An antibody Fv against a Cellvibrionaceae pseudouridine synthase

An arginine stands out on one helix of this site, a long, charged side chain among leucines, a valine and a methionine, with proline-containing loops nearby. The target is a pseudouridine synthase from Cellvibrionaceae, possibly just one domain of it, and the binder is an antibody Fv. All structures and outcomes here come from prediction, with no experimental confirmation.

Target: MTAVLSILSAIETELKSTQLWSEQRPSDEALASSQPFCIDTLTLPQWIQFVLLERLKHMIKLDTPLPAQCGVAPMAEEYFKPTNDGQRLIALLNELDQVLSRQTTR

Starting design: VH: EVQLVQSGAEVKKPGESLRISCKGSGYIFTYSSITWVRQMPGKGLEWMGRINLYYSVTNYSPSFQGHVTISADKSISTAYLQWSSLKASDTAMYYCARTDFFGNGNLDYWGQGTLVTVSS VL: DIQMTQSPSSLSASVGDRVTITCRASQSISGYLNWYQQKPGKAPKLLIYAASRLQSGVPSRFSGSGSGTDFTLTISSLQPEDFATYYCQQGYNLASLTFGQGTKVEIK

Modelled complex:
């Protein structure tokens, strides 16, 4: 299992353990939002689940080059600020960016 | 490597039609939006429109609405910019660029540009 | 439609100078501001995304700051290869991206 796959698995586990994992997929219209992170139609945990995790896993399965960074952690910091939680998810998203940045020589 | 390769330079007359292309490789083409950008000689960058390839949603700048058509053929990882009737003022460099799926709205890879010259 | 205004439109500077370029959005775009470098005859190149994040392969002398409506690109010590035109671009509305008018950085 690659370092990226391990982090994605940890993110999924964290979403499930904190009750942020959704059982129902958003509509295609919601996922086609023209706002960054689909902020007008999805919660950030939904965007992570149905866009970030799905697409990165698919790219790994196809052995497609991964992006050098995703930049999701700052958005997660802002999202969780009112409740002052989500610290572990934010840490995992930062770790994802670090590992992705090391993928440039493949 | 991620690459966007555009079709070659074009010399046309007013009233003629034209379709230029942008072929993406080295990534999953439908995971990005393709954006078209015009740069008139000596001028800045102008956003023309985009196509979200995953959900097949197209948006145009009001300045280009009705003048150009943005489309794609997903089976060959190619996006198109098309005029049905060129004007002399369409003389410019045209870039395609992709927006990655991470929600930042950044254009992280660009094609080499296609010079379109429209003159009588 | 979100208008992006850069200042200055051009500047002259020497190698080693600190260069600062500003960009103002007509409404809040949170942190969804990107910076590009374009050299003559070349396609633009992404430098900074999400206001302050350095694109892979971009030298650390480039930095970005700001949030809301006011943003800054800084080159801490200008190098010969940095003479170019710089553009800001909002990524807040993915259906209607807009660029600043550009800032040309010329050798003094």
């Amino acid at each position: 299992m690659t370092a990226v796959l391990s982090i994605l698995s940890a993110i999924e586990t964290e979403l499930k353990s904190t009750q942020l994992w959704s059982e129902q997929r958003p509509s295609d219209e919601a996922l086609a939002s023209s706002q960054p992170f689909c902020i007008d139609t999805l919660t950030l945990p939904q965007w992570i689940q149905f866009v970030l995790l799905e697409r990165l896993k698919h790219m790994i399965k196809l052995d497609t080059p991964l992006p050098a960074q995703c930049g999701v952690a700052p958005m997660a910091e802002e999202y969780f600020k009112p409740t002052n939680d989500g610290q572990r998810l934010i840490a995992l998203l930062n770790e994802l960016d670090q590992v992705l940045s090391r993928q440039t020589t493949r | 490597e991620v690459q966007l390769v555009q079709s070659g330079a074009e010399v046309k007359k007013p009233g003629e039609s034209l379709r230029i292309s942008c072929k993406g490789s080295g990534y999953i083409f439908t995971y990005s939006s393709i954006t078209w950008v015009r740069q008139m000689p000596g001028k800045g960058l102008e956003w023309m429109g985009r196509i979200n390839l995953y959900y097949s949603v197209t948006n145009y700048s009001p300045s280009f609405q009705g003048h150009v058509t943005i489309s794609a053929d997903k089976s060959i990882s190619t996006a198109y910019l098309q005029w049905s009737s060129l004007k002399a003022s369409d003389t410019a460099m045209y870039y395609c660029a992709r927006t990655d799926f991470f929600g930042n709205g950044n254009l992280d890879y660009w094609g080499q540009g296609t010079l379109v010259t429209v003159s009588s | 439609d979100i208008q992006m205004t850069q200042s200055p439109s051009s500047l002259s500077a020497s190698v080693g100078d600190r260069v600062t370029i500003t960009c103002r959005a007509s409404q809040s775009i949170s942190g969804y501001l990107n910076w590009y470098q374009q050299k003559p005859g070349k396609a633009p190149k992404l430098l900074i995304y999400a206001a302050s994040r350095l694109q892979s392969g971009v030298p650390s002398r480039f930095s970005g700051s700001g949030s809301g409506t006011d943003f800054t690109l800084t080159i801490s010590s200008l190098q010969p290869e940095d003479f170019a035109t710089y553009y800001c671009q909002q990524g807040y509305n993915l259906a209607s991206l807009t660029f600043g008018q550009g800032t040309k950085v010329e050798i003094k």

H: and L: mark the binder's heavy and light chains, numbered sequentially rather than by an antibody scheme. Residues without a prefix, such as that arginine, Arg55, belong to the target. Each trial mutates the running best and is compared with it.

What does L:Y32F do in CDR-L1? Result: predicted binding is improved, and the mutation is kept. The ring lies against Pro36, Phe37 and Met75 before and after. This nonpolar patch probably has little use for a hydroxyl.

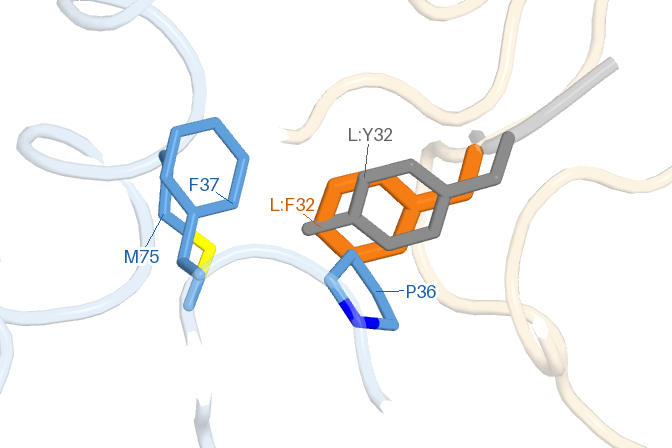
L:Y32F beside Pro36, Phe37 and Met75, with the old side chain gray, the new one orange and target residues blue. Here and below, any dashes link polar atoms that lie close in one sampled model; the text goes by what most predictions agree on, which may be fewer bonds.

How does the framework mutation L:Y49L fare? Result: predicted binding is essentially unchanged, so the running best stands. Leucine gives up the tyrosine's contact with Gln69, while L:Arg53 gains a hydrogen bond there, which may compensate.

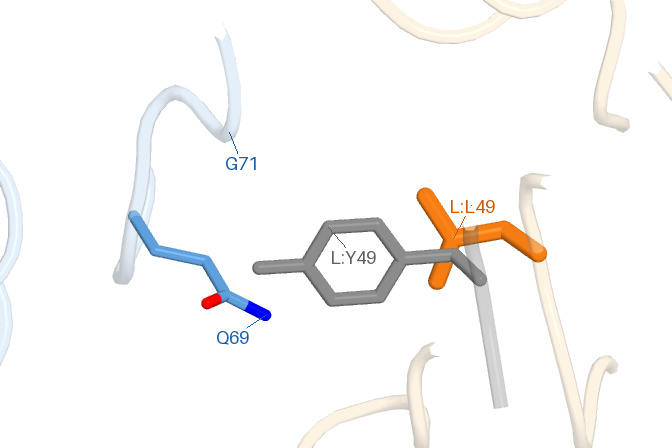
L:Y49L with Gln69 and Gly71.

What about a charge reversal in CDR-H2, H:R50E? Result: it is predicted to be deleterious and is dropped. The arginine only grazes Ser34, and glutamate makes no consistent contact, so the contacts hardly explain the loss.

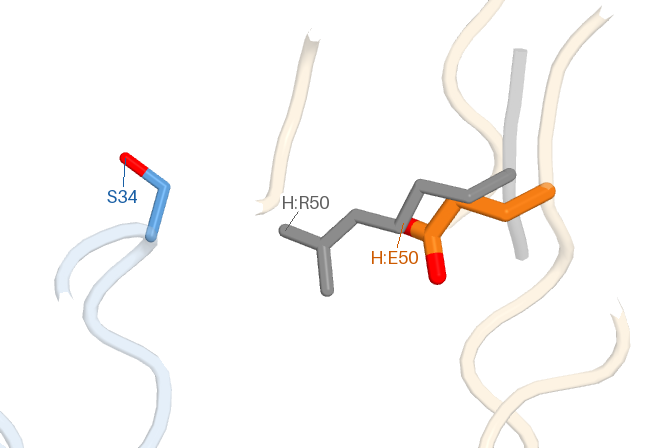
H:R50E near Ser34.

What happens with H:G103T in CDR-H3? Result: it comes out behind in the prediction. Glycine brushes Pro36, Phe37 and Trp47, whereas threonine brushes only Pro36 and Phe37. A branched side chain may restrict the loop's shape.

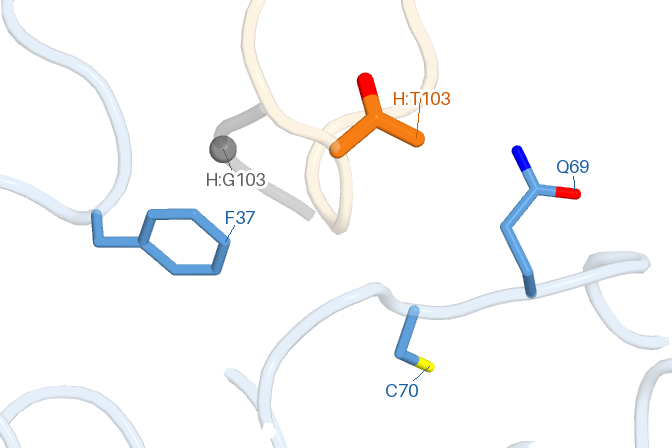
H:G103T with Phe37, Gln69 and Cys70.

And next door, H:F102Q? Result: predicted binding is sharply reduced, and the complex can no longer be modelled with confidence. The phenylalanine nestles among Trp47, Leu52, Leu56, Pro67 and Cys70, a greasy pocket that likely makes a poor home for a polar amide.

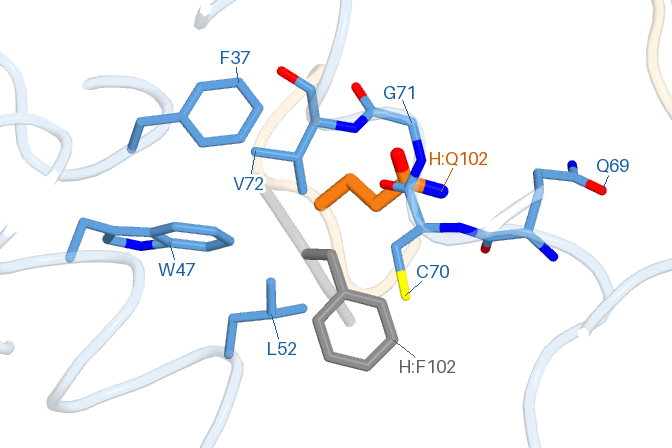
H:F102Q laid onto the earlier pose, with Trp47, Leu52 and Cys70 among its neighbors.

How does isoleucine do in H:G103I? Result: it is expected to hurt. It trades glycine's faint contacts for packing against Gln69 and Cys70, to no benefit. As with threonine, the loop may need glycine's small size or backbone freedom.

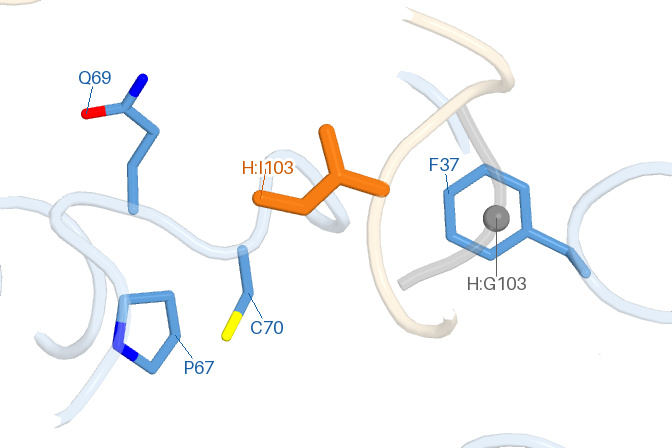
H:G103I with Phe37, Pro67, Gln69 and Cys70.

What comes of H:Y31D + H:F102L? Result: the pair is predicted to destabilize the complex and is discarded. In CDR-H1, H:Tyr31 lies along Arg55, His58 and Met59, hydrogen bonding to His58 and, through backbone, to Arg55. Aspartate keeps only Met59, while H:Leu102 keeps only Pro67. Either loss could be responsible.

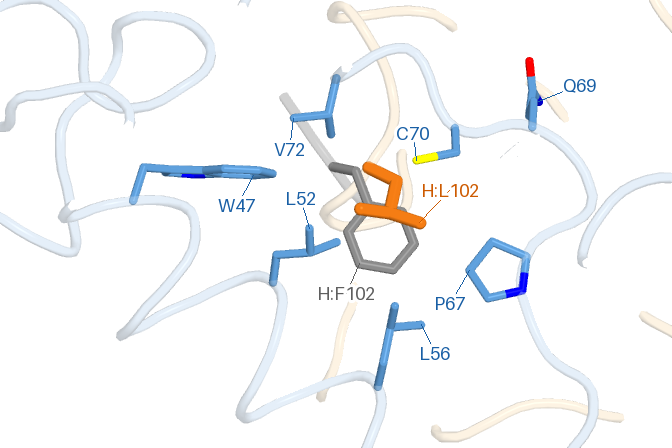
H:F102L with Trp47, Leu52, Leu56, Pro67 and Cys70.

What about H:N52Y + H:N104R, in CDR-H2 and CDR-H3? Result: predicted binding is improved, and both mutations carry forward. H:Tyr52 hydrogen bonds to Arg55, where asparagine had no regular contact, and H:Tyr55 gains bonds to Arg55 and the Leu31 backbone. H:Arg104 retains the Phe37 contact and the bond to the Cys70 backbone but loses the bond to Gly71. The added bonds may help, though neither mutation is tested alone.

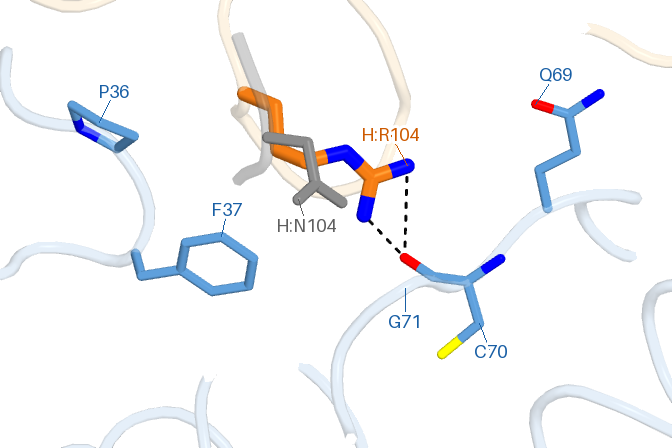
H:N104R with Pro36, Phe37, Cys70 and Gly71.

How does H:Y55F + L:R53P fare? Result: it falls far behind in the prediction, with no reliable binding arrangement. Phenylalanine lacks the hydroxyl that H:Tyr55 can offer Arg55 and the Leu31 backbone. L:Arg53 only skims Gly71, Pro74 and Asp97, but proline could distort CDR-L2, so the cause is unresolved.

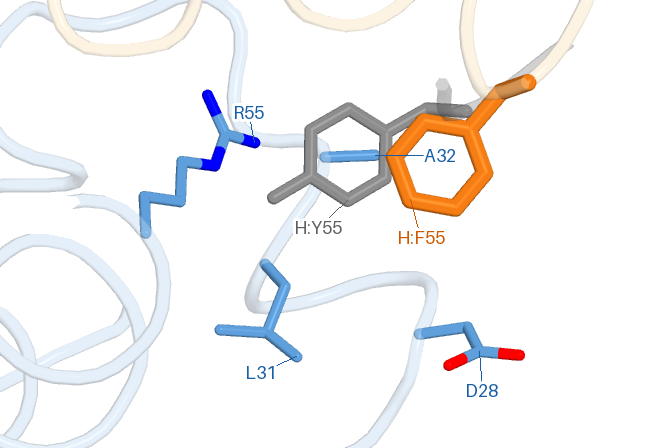
H:Y55F laid onto the earlier pose, with Asp28, Leu31, Ala32 and Arg55.

What if both CDR-H3 phenylalanines turn aliphatic, in H:F101I + H:F102L? Result: the pair is predicted to be about neutral and is not adopted. H:Ile101 holds Met59 and Pro67, loses packing against Arg55 and Leu56, and adds a backbone hydrogen bond to Arg55. H:Leu102 holds Leu52 and Cys70 but loses Trp47 and Pro67.

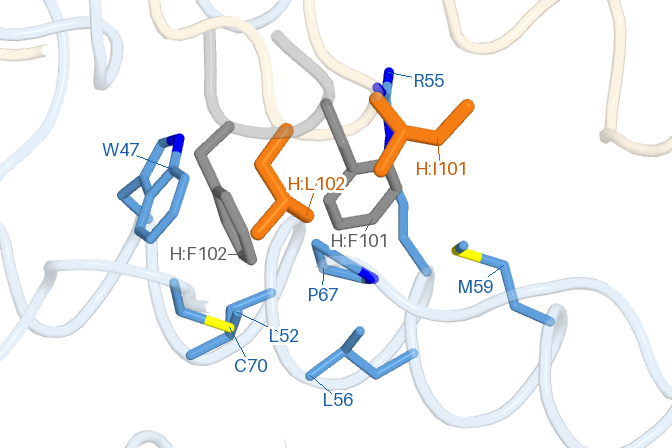
H:F101I + H:F102L with Trp47, Leu52, Arg55, Met59, Pro67 and Cys70.

What does H:F102L do alone? Result: it is predicted to be beneficial and joins the running best. Leucine contacts Trp47, Pro67 and Cys70, giving up Leu52. Several hydrogen bonds elsewhere disappear while H:Tyr31, H:Tyr52 and H:Tyr55 gain packing, so the reason is uncertain. The pocket apparently wants a hydrophobic group but needs no ring. The comparison also suggests that H:F101I cancels this gain in the previous trial.

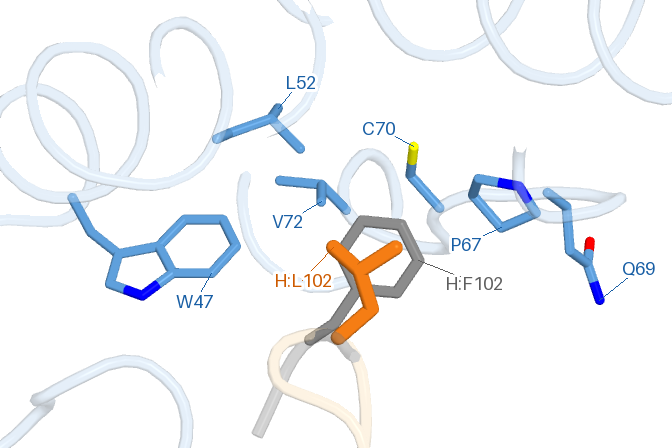
H:F102L with Trp47, Leu52, Pro67, Cys70 and Val72.

What follows from H:Y31L + H:Y55R? Result: predicted binding is greatly reduced, and no trustworthy complex emerges. The mutations remove both the tyrosine that bonds to His58 and the one resting on Asp28, Leu31 and Ala32. Leucine cannot make that side-chain bond, and the new arginine might be repelled by Arg55, but the effects cannot be separated.

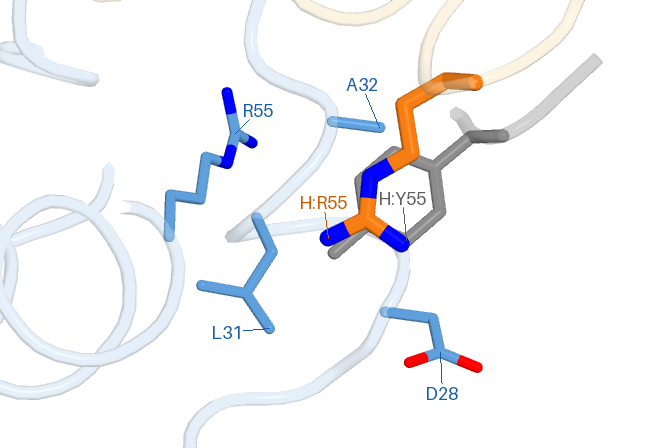
H:Y55R with Asp28, Leu31, Ala32 and Arg55.

And H:I28R + H:F101I? Result: the pair is predicted to destabilize the complex severely, leaving the binder's placement uncertain. In CDR-H1, H:Ile28 sits against Met59 and Thr64, while H:Phe101 covers Val51, Leu52, Arg55 and Met59. Since H:F101I is tolerated in an earlier pair, a charge beside Met59 is the likelier problem, though this is not isolated.

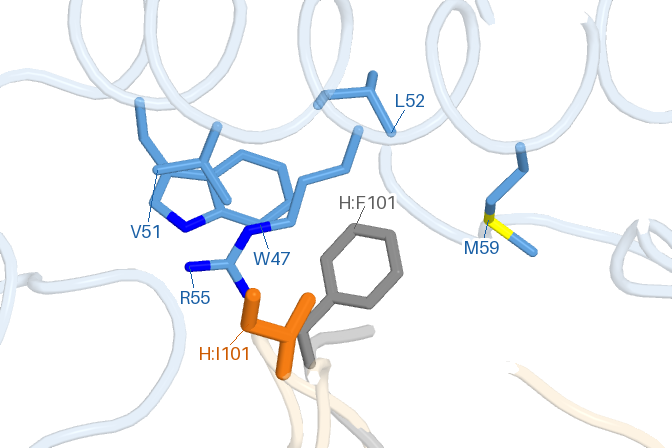
H:F101I laid onto the earlier pose, with Val51, Leu52, Arg55 and Met59.

What does an extra methyl do in H:S33T? Result: predicted binding is about unchanged, and serine stays. Neither residue engages the target from this CDR-H1 position, and the gains and losses nearby seem to balance.

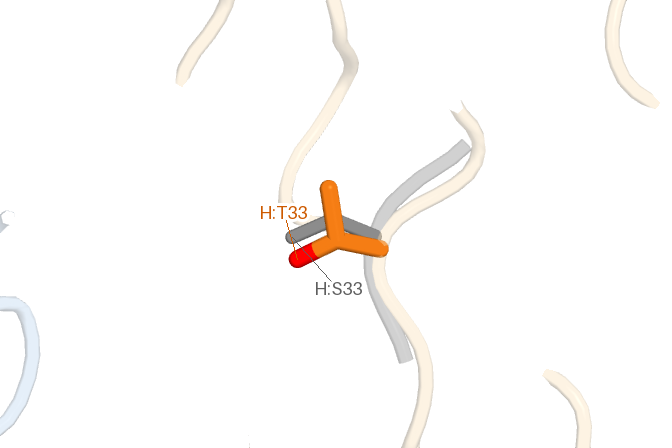
H:S33T, with no target residue close enough to draw.

How does L:Y49Q + L:N93D fare? Result: it comes out ahead in the prediction, and both mutations are kept. L:Gln49 loses the tyrosine's hydrogen bond to Gln69, and in CDR-L3, L:Asp93 merely grazes Ser34, as asparagine did. These local contacts do not explain the gain. It may be indirect, since H:Tyr31 and H:Tyr52 recover their bonds to Arg55.

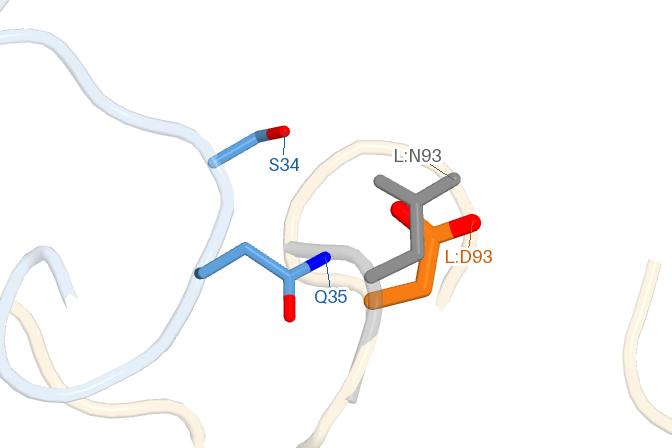
L:N93D near Ser34 and Gln35.

What about H:Y54M + H:R104N? Result: the pair is expected to hurt and is set aside. In CDR-H2, methionine presses closer to Arg55 than tyrosine did, yet H:Tyr31 and H:Tyr52 lose their bonds to it. The restored asparagine keeps Phe37 but misses the Cys70 backbone. The lost hydrogen bonds plausibly outweigh the added packing.

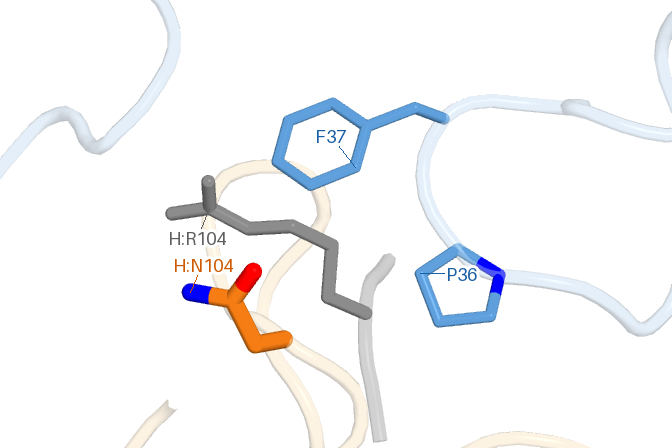
H:R104N with Pro36 and Phe37, the old binder laid onto the new pose.

What happens with H:G103D + L:F32G? Result: predicted binding is strongly reduced, and the binder shifts position. L:Gly32 abandons Pro36, Phe37 and Met75, while H:Asp103 only brushes Ser34 and Pro36. H:Tyr31, H:Tyr52 and H:Phe101 all lose their bonds to Arg55. The missing ring and the replaced glycine could both contribute.

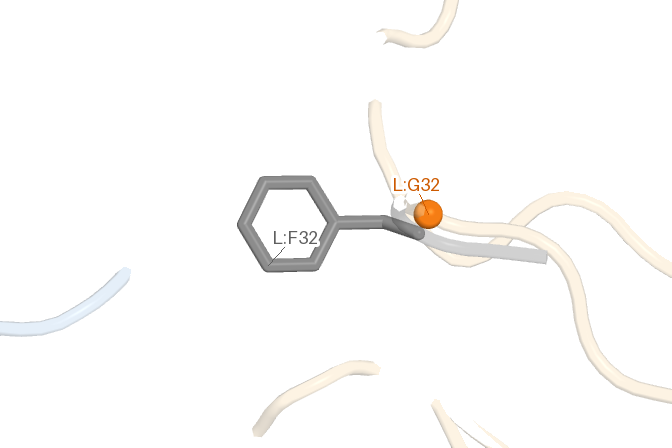
L:F32G, the old binder laid onto the new pose, with no target residue close enough to draw.

The best design overall carries H:N52Y + H:F102L + H:N104R + L:Y32F + L:Y49Q + L:N93D. It comes out far ahead of the start in the prediction, with a confidently modelled interface.

Final design: VH: EVQLVQSGAEVKKPGESLRISCKGSGYIFTYSSITWVRQMPGKGLEWMGRIYLYYSVTNYSPSFQGHVTISADKSISTAYLQWSSLKASDTAMYYCARTDFLGRGNLDYWGQGTLVTVSS VL: DIQMTQSPSSLSASVGDRVTITCRASQSISGFLNWYQQKPGKAPKLLIQAASRLQSGVPSRFSGSGSGTDFTLTISSLQPEDFATYYCQQGYDLASLTFGQGTKVEIK

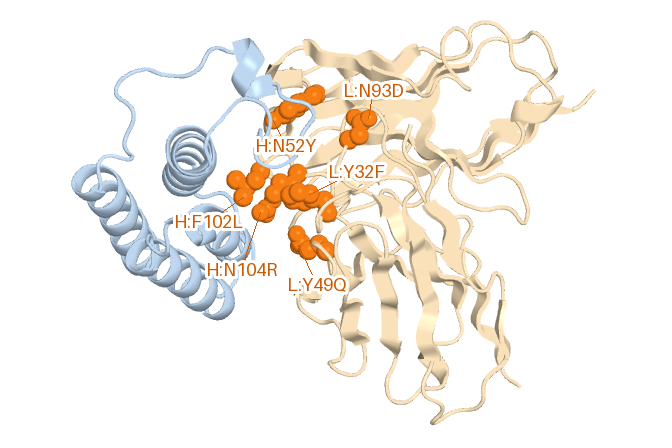
The whole final complex, target pale blue and binder pale orange, with side chains that differ from the start as orange spheres.

The predictions favor a hydrophobic center with hydrogen bonds around it. H:Leu102 sits against Trp47 and Leu52, H:Phe101 covers Leu56, Met59, Pro67 and Cys70, and H:Ile28 lies beside Met59. Arg55 takes hydrogen bonds from H:Tyr52 and through the backbone at H:Tyr31 and H:Phe101. H:Tyr31 also bonds to His58, and H:Tyr55 rests on Leu31 and Ala32. On the loop side, L:Phe32 covers Pro36, Phe37 and Met75, H:Arg104 reaches the Cys70 backbone, and L:Leu94, never varied, pairs backbones with Ser34.

The predictions disfavor a polar side chain at H:102, branched replacements for H:Gly103 and an acid in place of H:Arg50. More tentatively, because the evidence comes from paired mutations, they favor keeping the tyrosines at H:31 and H:55, the ring at L:32 and an uncharged hydrophobic residue at H:28.